# Fitting a nanobody to a DUF2922 domain

A phenylalanine on one of the target's helices lies within reach of a nanobody's first binding loop, CDR1. It belongs to a site that runs across helix, strand and loop on a DUF2922 domain-containing protein from Exiguobacterium.

Target sequence: MTDTKLEISFLDAFHKVVRFRLNNVKQPVDTQKVEALADFMVANDPLAKNVMEWTEIKMIEGTQTVLSEK

Starting nanobody (the binder): EVQLLESGGGLVQAGDSLRLSCAASGRTLSTFWMGWFRQAPGKEREFVAAIFLPLDSTYYADSVKGRFTISRDNAKNTVYLQMNSLKPEDTAIYYCAARRPLFDDSYGRAEYYDYWGQGTQVTVSS

Predicted starting complex, target first:
């Protein structure tokens, strides 16, 4: 089973990285909508983390193999 | 502050369909998650469905997958729960909930939702 995450990276006012992640995102993802979300988060700071700009939007994919179950 | 108002509950027969609505008002621009939870008498609130509004990503409890569909109306700040093939086990008070974005993806955990409606009763008779 593939576990896909969306990650948006930001810089705060101190140039430290702040990341927003959404798990279990189905592909394909509309890049224009994600960029609009990232722009909104910079403009409105809804996470209250003092983000100043977004720097990267990426999809992170992983495969999980069950080794044991009971 | 966000206010949520559910509607569409009622008494139906097993196998019927019913559509719940949740109208959101107030400061809705930062409420990225909306979801439905339900609570039968004497039981804990149970996750039903959630939607991440910026991307229309939808999530369902296993007990309702394939029968229930969460959707939204962009023009009306309204989220819907279409409930098909209803069973007596679906009988509960259904609550609409909303939360601000968090850094983790805890869409199924009621304790992370900031705003709640008053609930609407759904009763499914056999």
């Amino acid at each position: 089973m593939t576990d896909t995450k969306l990650e948006i990276s930001f810089l705060d006012a101190f140039h430290k990285v702040v990341r927003f992640r959404l798990n279990n995102v189905k592909q394909p993802v509309d890049t224009q909508k994600v960029e609009a979300l990232a722009d909104f988060m910079v403009a409105n700071d809804p996470l209250a983390k003092n983000v100043m700009e977004w720097t990267e939007i990426k999809m992170i994919e992983g495969t999980q193999t069950v080794l044991s179950e009971k | 502050e966000v206010q949520l108002l559910e509607s569409g509950g009622g008494l139906v027969q097993a196998g019927d369909s019913l559509r719940l609505s949740c109208a959101a008002s107030g400061r809705t621009l930062s409420t990225f998650w909306m979801g439905w939870f339900r609570q039968a008498p004497g039981k804990e609130r149970e996750f039903v469905a959630a939607i991440f509004l910026p991307l229309d990503s939808t999530y369902y409890a296993d007990s309702v997958k394939g029968r229930f569909t969460i959707s939204r109306d962009n023009a009306k700040n309204t989220v819907y729960l279409q409930m098909n093939s209803l069973k007596p086990e679906d009988t509960a008070i259904y609550y609409c909930a909303a939360r601000r974005p968090l850094f983790d993806d805890s869409y199924g955990r009621a304790e992370y939702y900031d705003y709640w409606g008053q609930g609407t009763q759904v009763t499914v008779s056999s």

All structures and binding effects here come from computation, and none from experiment. Residues are numbered sequentially along each chain, without an antibody numbering scheme. Every substitution is in the binder, and each design is compared with its parent, the best design up to that point.

## Design 1

How does the starting nanobody respond to Leu55Glu in CDR2 and Phe103Tyr in CDR3? Predicted affinity is lower, and the model cannot place the variant reliably. In the parent, Leu55 rests against the target's Lys33 and Val34, while Phe103 lies along target residues including Val18, Phe20 and Leu47. Both substitutions bring polar groups to largely greasy contacts, so either could be responsible.

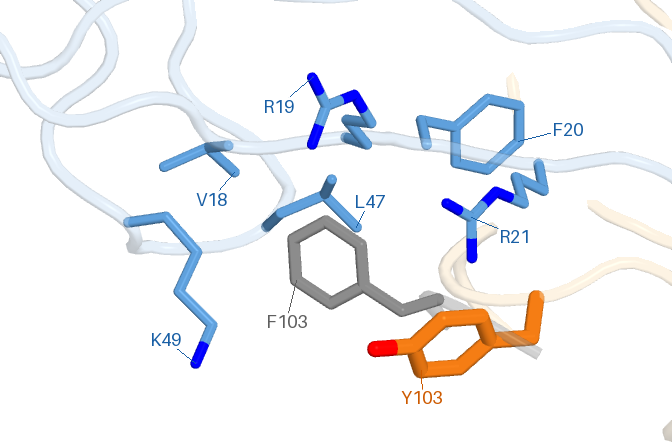
Phe103Tyr, laid onto the parent's pose near target Val18, Phe20 and Leu47, with the old side chain gray, the new one orange and the target's residues blue. Only one of the repeated predictions is pictured each time, with dashes for its possible hydrogen bonds; some don't hold up in repeat predictions, and the text doesn't count them.

## Design 2

What do Ser30Tyr in CDR1 and Ser57Asn in CDR2 do? The modelled interaction gets stronger. Both serines only graze the target. Tyr30 now leans on target Phe40, Asn44 and Pro46 and hydrogen-bonds to the Asn44 backbone, while Asn57 hydrogen-bonds to the backbone of target Asn24 and Lys26. Either set of contacts could explain the gain. This design becomes the parent.

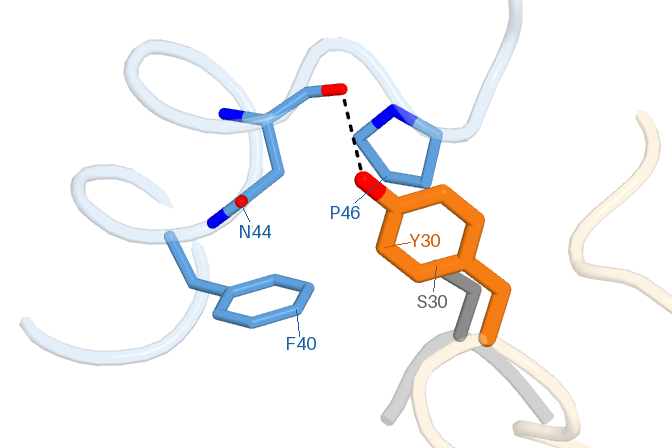
Ser30Tyr beside target Phe40, Asn44 and Pro46.

## Design 3

Do Arg100Lys and Pro101Asn in CDR3 make a difference? Together they are predicted to be harmless, with no clear gain. Neither arginine nor lysine at position 100 holds a steady contact. Asn101 gives up proline's contact with target Pro46, but the binder's Leu102 settles against target Phe20 and Pro46, so gains and losses may cancel. The parent stays.

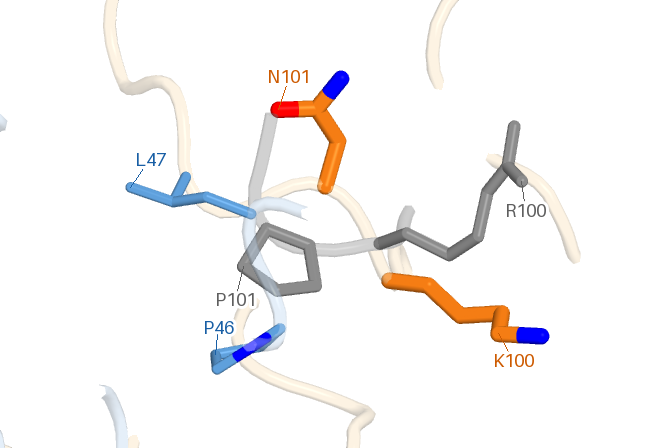
Pro101Asn and Arg100Lys, with target Pro46 and Leu47.

## Design 4

What if Pro101Asn comes with Phe32Leu in CDR1 and Tyr107Gly in CDR3? This design is more likely to bind, by the model. Leu32 keeps the contact with target Phe40 and trades target Leu37 for Pro46. Asn101 hardly reaches the target, and Gly107 removes a ring that only brushed target Asn24.

The binder's Leu102 again moves in, now against target Phe20 and Met41, perhaps because losing the rigid proline lets the loop adjust. No substitution can be credited alone, and all three carry forward.

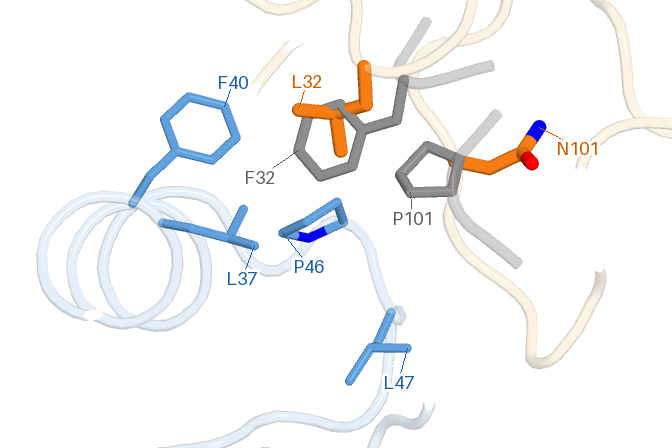
Phe32Leu and Pro101Asn near target Leu37, Phe40, Pro46 and Leu47.

## Design 5

Can Phe52Ile keep CDR2 working? Predicted affinity is far lower, and no trustworthy pose emerges. The parent's Phe52 bridges target Leu22, on a strand, and Leu37, on a helix. Isoleucine is also hydrophobic, but it is shorter and branches near the backbone, so it probably cannot fill the space that the flat ring does.

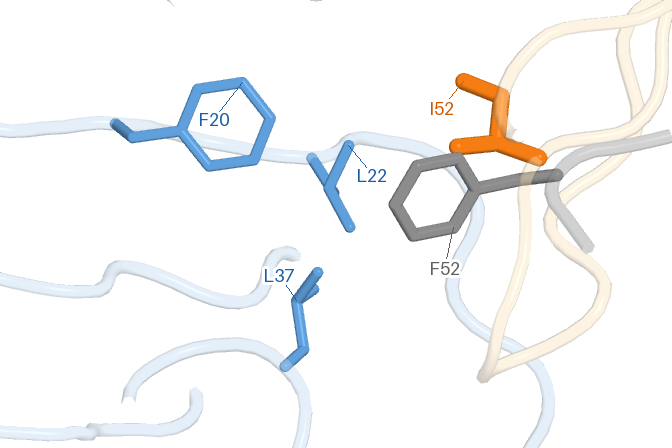
Phe52Ile with target Phe20, Leu22 and Leu37.

## Design 6

What happens when Tyr30Ser, Leu32Phe and Asn101Pro restore three starting residues? The modelled interaction gets weaker. Ser30 loses the tyrosine's contacts with target Phe40 and Asn44, although Phe32 spreads over target Leu37, Phe40, Met41 and Pro46, and Pro101 meets target Pro46 and Leu47. Meanwhile the binder's Leu102 leaves target Phe20 and Met41. The seating of that leucine may matter more than the added contacts.

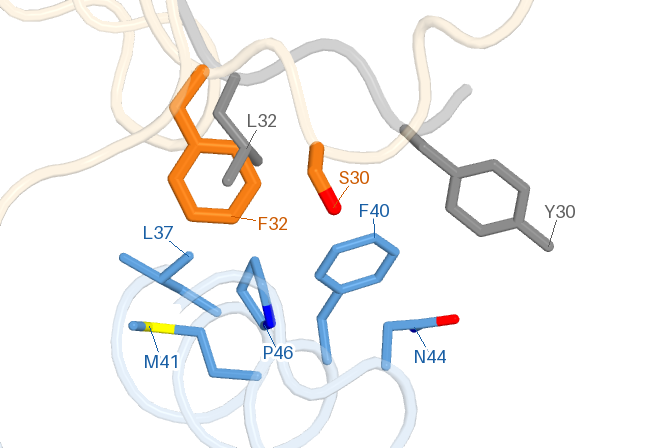
Leu32Phe and Tyr30Ser among target Leu37, Phe40, Met41, Asn44 and Pro46.

## Design 7

How does Leu29Tyr in CDR1 fare? It is predicted to be helpful. Leu29 only skims target Phe40, whereas tyrosine rests against it. Farther away, the binder's Phe103 gains contact with target Leu47 and Ala48, so the benefit may come from a shift in overall fit as much as from the new ring. This design becomes the parent.

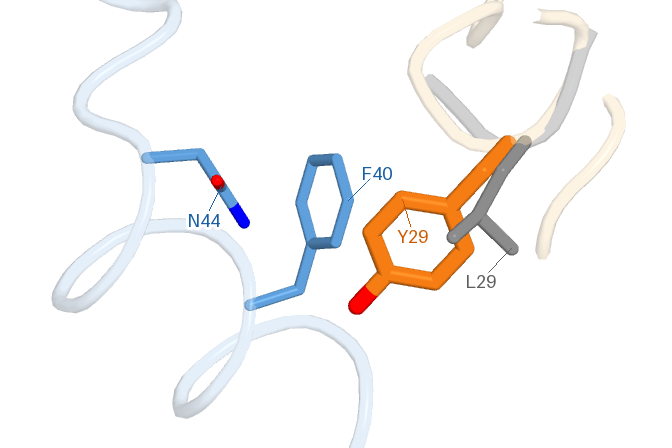
Leu29Tyr beside target Phe40 and Asn44.

## Design 8

What comes of Tyr29Asp in CDR1 with Pro54Val in CDR2? The pair is expected to hurt badly. Asp29 keeps little contact with target Phe40 and puts a charge near its ring. Val54 still meets target Leu37, but its neighbours move: Leu55 leaves target Lys33, and Asn57 swaps its backbone partners, target Asn24 and Lys26, for Asn23. Proline may hold CDR2 in shape, though the aspartate could share the blame.

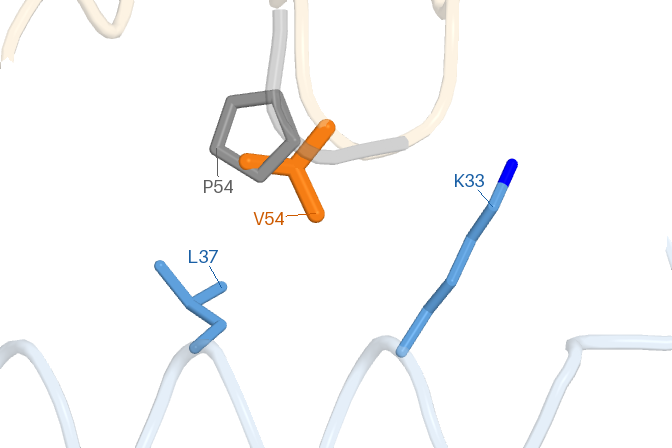
Pro54Val with target Lys33 and Leu37.

## Design 9

Does a change as small as Leu102Ile in CDR3 register? By the model, the variant is much less likely to bind. Isoleucine touches the same target residues, Phe20, Met41, Pro46 and Leu47, but the backbone-to-backbone hydrogen bond with Pro46 disappears. Branching next to the main chain probably disturbs the geometry of that bond, even though the two side chains have the same size.

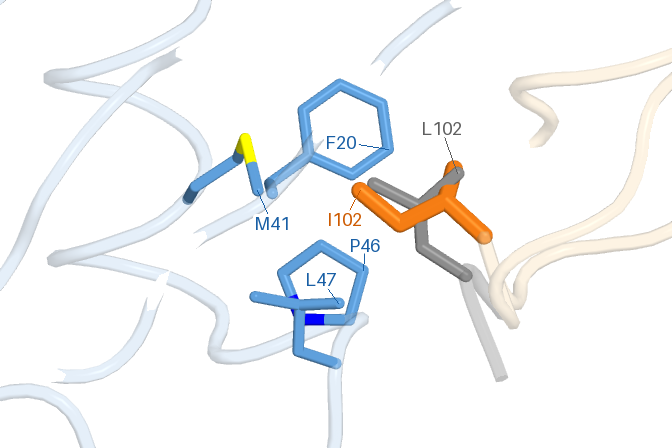
Leu102Ile among target Phe20, Met41, Pro46 and Leu47.

## Design 10

What is the effect of Tyr30Met in CDR1 with Phe52Met and Asn57Leu in CDR2? Predicted affinity falls steeply, and the pose becomes uncertain. Flexible chains replace the rings that meet target Phe40 and Asn44 (Tyr30) and target Phe20, Leu22 and Leu37 (Phe52). Leucine's side chain also cannot make Asn57's hydrogen bonds. Design 5 makes the loss of Phe52 a likely cause, but the three effects cannot be separated.

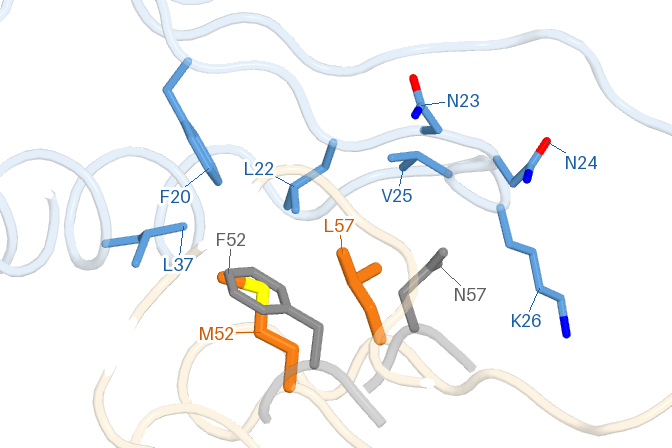
Asn57Leu and Phe52Met near target Phe20, Leu22, Asn24, Lys26 and Leu37.

## Design 11

What does Tyr30Ser do alone? Predicted affinity is about unchanged. Serine loses target Asn44 but still touches Phe40, so this parent does not seem to need the ring. That points toward Asn57 as the source of the gain in design 2, although the surrounding residues have since changed. The parent keeps Tyr30.

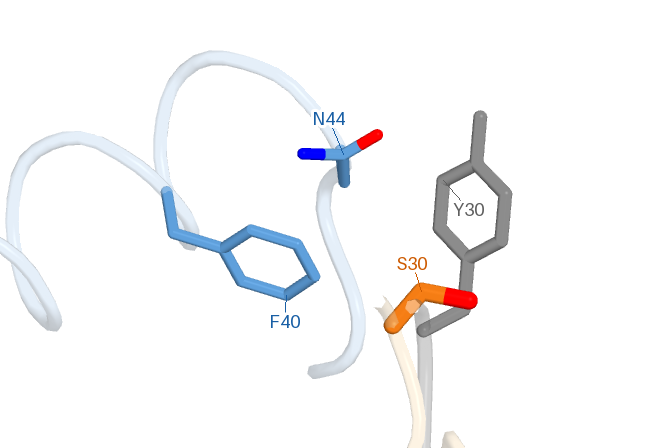
Tyr30Ser beside target Phe40 and Asn44.

## Design 12

How do Pro54Arg in CDR2 and Leu102Arg in CDR3 affect the complex? They are predicted to be very harmful, leaving no dependable pose. In the parent, Pro54 sits against target Leu37, and Leu102 nestles among target Phe20, Met41, Pro46 and Leu47. None of these nonpolar partners can offset a charge, so either arginine is probably costly to bury.

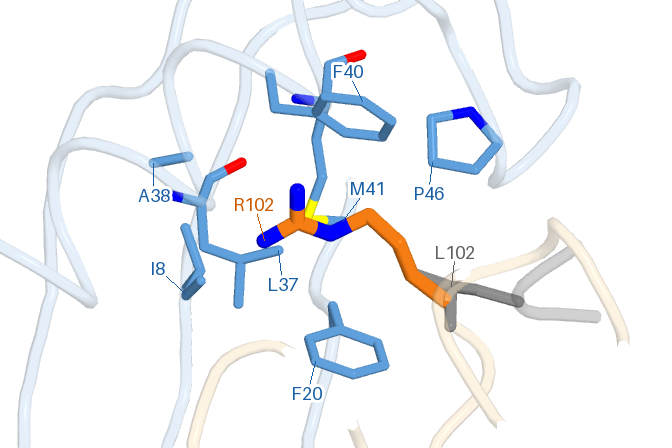
Leu102Arg, laid onto the parent's pose among target Phe20, Leu37, Met41 and Pro46.

## Design 13

What about Tyr29Asn in CDR1? The modelled interaction is about as strong as before, although asparagine only grazes target Phe40. Ring-to-ring contact is therefore unlikely to be the whole reason for the gain in design 7. The contacts do not explain why asparagine matches tyrosine when leucine fell short. Tyr29 stays.

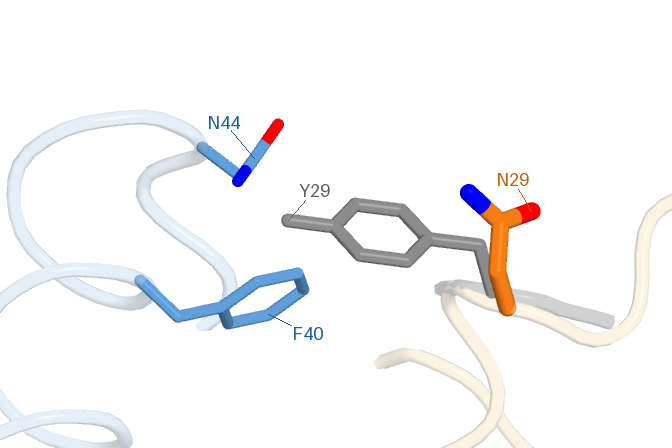
Tyr29Asn beside target Phe40 and Asn44.

## Design 14

Where do Asn101Pro and Phe103Tyr take CDR3? The modelled interaction gets much weaker. Pro101 meets target Pro46 and Leu47, while Tyr103 leaves target Leu47 and Ala48 and forms a backbone hydrogen bond with target Arg21. As in design 6, the binder's Leu102 loses target Phe20 when proline returns. The loop appears to settle less favorably, and either substitution may contribute.

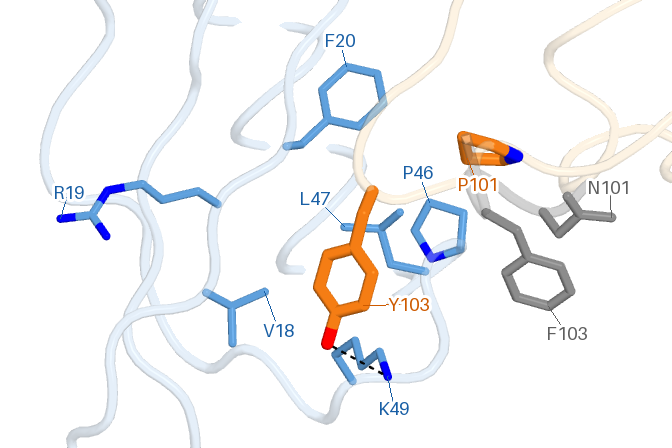
Phe103Tyr and Asn101Pro, with the parent laid onto the new pose, near target Val18, Phe20, Pro46 and Leu47.

## Design 15

How does CDR2 take Leu55Tyr? The substitution is expected to hurt severely. Tyrosine keeps leucine's contacts with target Lys33 and Val34, adds target Leu22 and Val25, and hydrogen-bonds to the backbone of target Asp30. However, the binder's Asn57 loses its bond to target Lys26, and its Phe103 loses target Leu47. The larger ring seems to gain its contacts by displacing better ones.

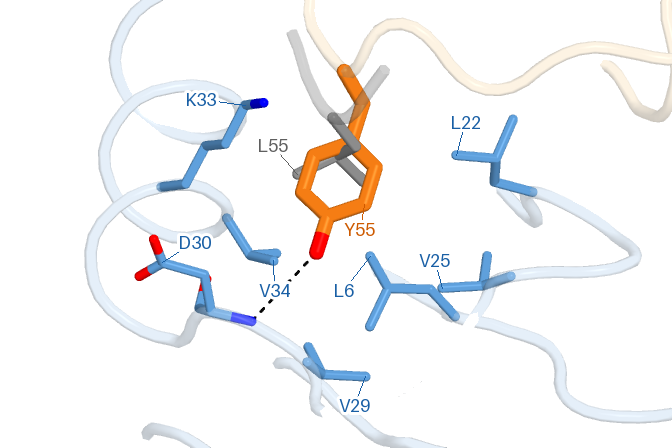
Leu55Tyr among target Leu22, Val25, Asp30, Lys33 and Val34.

## Design 16

What follows from Asn57His and Tyr59Phe in CDR2 with Phe103Tyr in CDR3? Predicted affinity is much lower. His57 leans on target Leu22 and Val25 and bonds to the Asn23 backbone, giving up the bonds to Asn24 and Lys26. Phe59 stays against target Leu22 and Asn23 but, lacking a hydroxyl, loses its bond to the Asn23 backbone. Tyr103 only brushes target Pro46, Leu47 and Ala48. Any of these losses could matter.

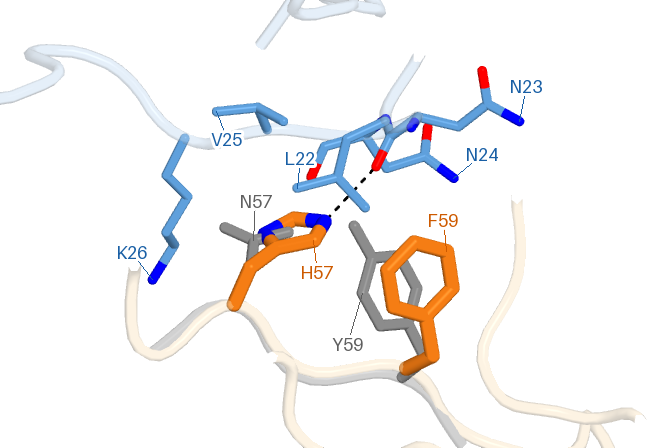
Asn57His and Tyr59Phe along target Leu22, Asn23, Asn24, Val25 and Lys26.

## Design 17

How do Tyr30Ser, Pro54Val and Asp114Ala, one in each CDR, work together? The model finds this design far less likely to bind. Ser30 keeps target Phe40 and was harmless alone, and CDR3 position 114 makes no steady contact either way. Suspicion falls on Val54. It still touches target Leu37, but the binder's Asn57 loses its bond to target Lys26, as in design 8. This suggests a structural role for the proline without isolating it.

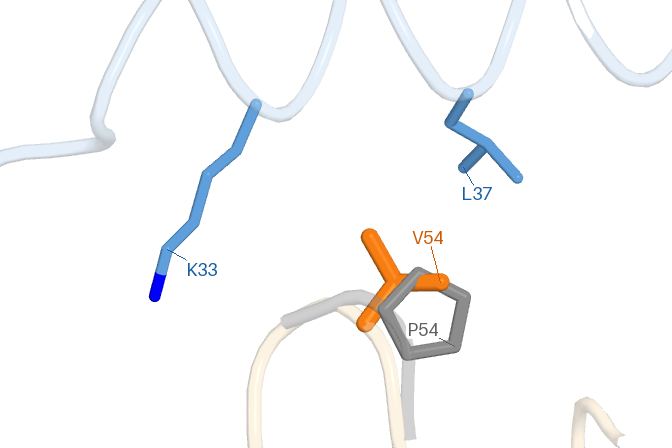
Pro54Val with target Lys33 and Leu37.

## Design 18

What results from Pro54Ile in CDR2 with Asn101Ser and Leu102Val in CDR3? The combination is predicted to be strongly harmful, and the model finds no convincing placement. The parent's Asn101 scarcely meets target Pro46, so the other positions are likelier causes. Ile54 removes the proline beside target Leu37. Val102 brings the same early branching as isoleucine in design 9, with less reach toward target Phe20 and Met41.

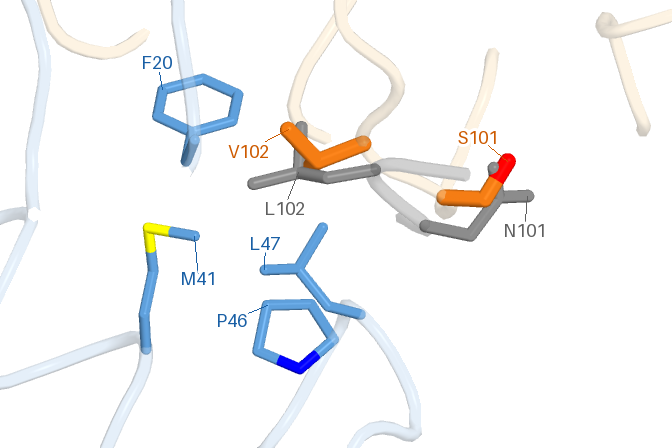
Leu102Val and Asn101Ser near target Phe20, Met41, Pro46 and Leu47.

## What this target wants

Design 7 is the best overall, carrying Leu29Tyr, Ser30Tyr, Phe32Leu, Ser57Asn, Pro101Asn and Tyr107Gly. Its predicted affinity is far higher than that of the starting nanobody, and its interface is modelled with confidence.

Final sequence: EVQLLESGGGLVQAGDSLRLSCAASGRTYYTLWMGWFRQAPGKEREFVAAIFLPLDNTYYADSVKGRFTISRDNAKNTVYLQMNSLKPEDTAIYYCAARRNLFDDSGGRAEYYDYWGQGTQVTVSS

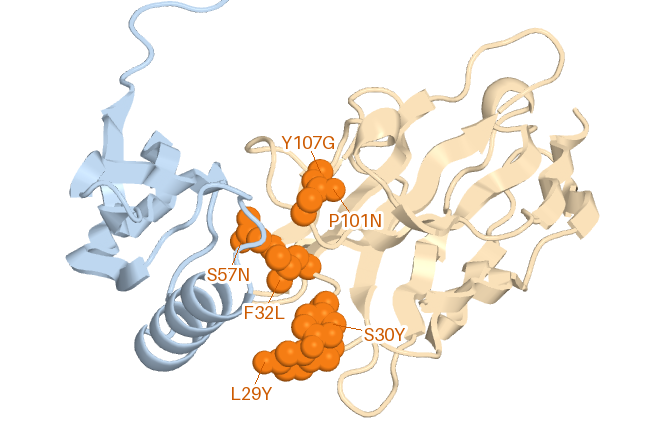
The final complex, with the target pale blue, the binder pale orange and the side chains that differ from the start as orange spheres.

The predictions favor hydrophobic side chains of particular shapes at the core of the interface. The binder's Phe52 spans target Phe20, Leu22 and Leu37, its Leu55 fits against target Lys33 and Val34, and its Leu102 sits among target Phe20, Met41, Pro46 and Leu47 while bonding to the Pro46 backbone. Single substitutions at each of these positions sharply lower predicted affinity.

The evidence for the surrounding binder residues comes from combined changes. It favors Pro54 against target Leu37, Phe103 against target Leu47 and Ala48, and the polar groups of Asn57 and Tyr59 bonded to the target backbone at Asn23, Asn24 and Lys26. Leu32 with Asn101 is preferred to the original phenylalanine and proline. Beside target Phe40 there is more freedom, since binder position 29 accepts tyrosine or asparagine and position 30 accepts tyrosine or serine.

The predictions argue against charges at the greasy contacts, early-branching side chains at binder positions 52, 54 and 102, a bulky ring at 55, and extra contacts that come at the expense of the backbone hydrogen bonds.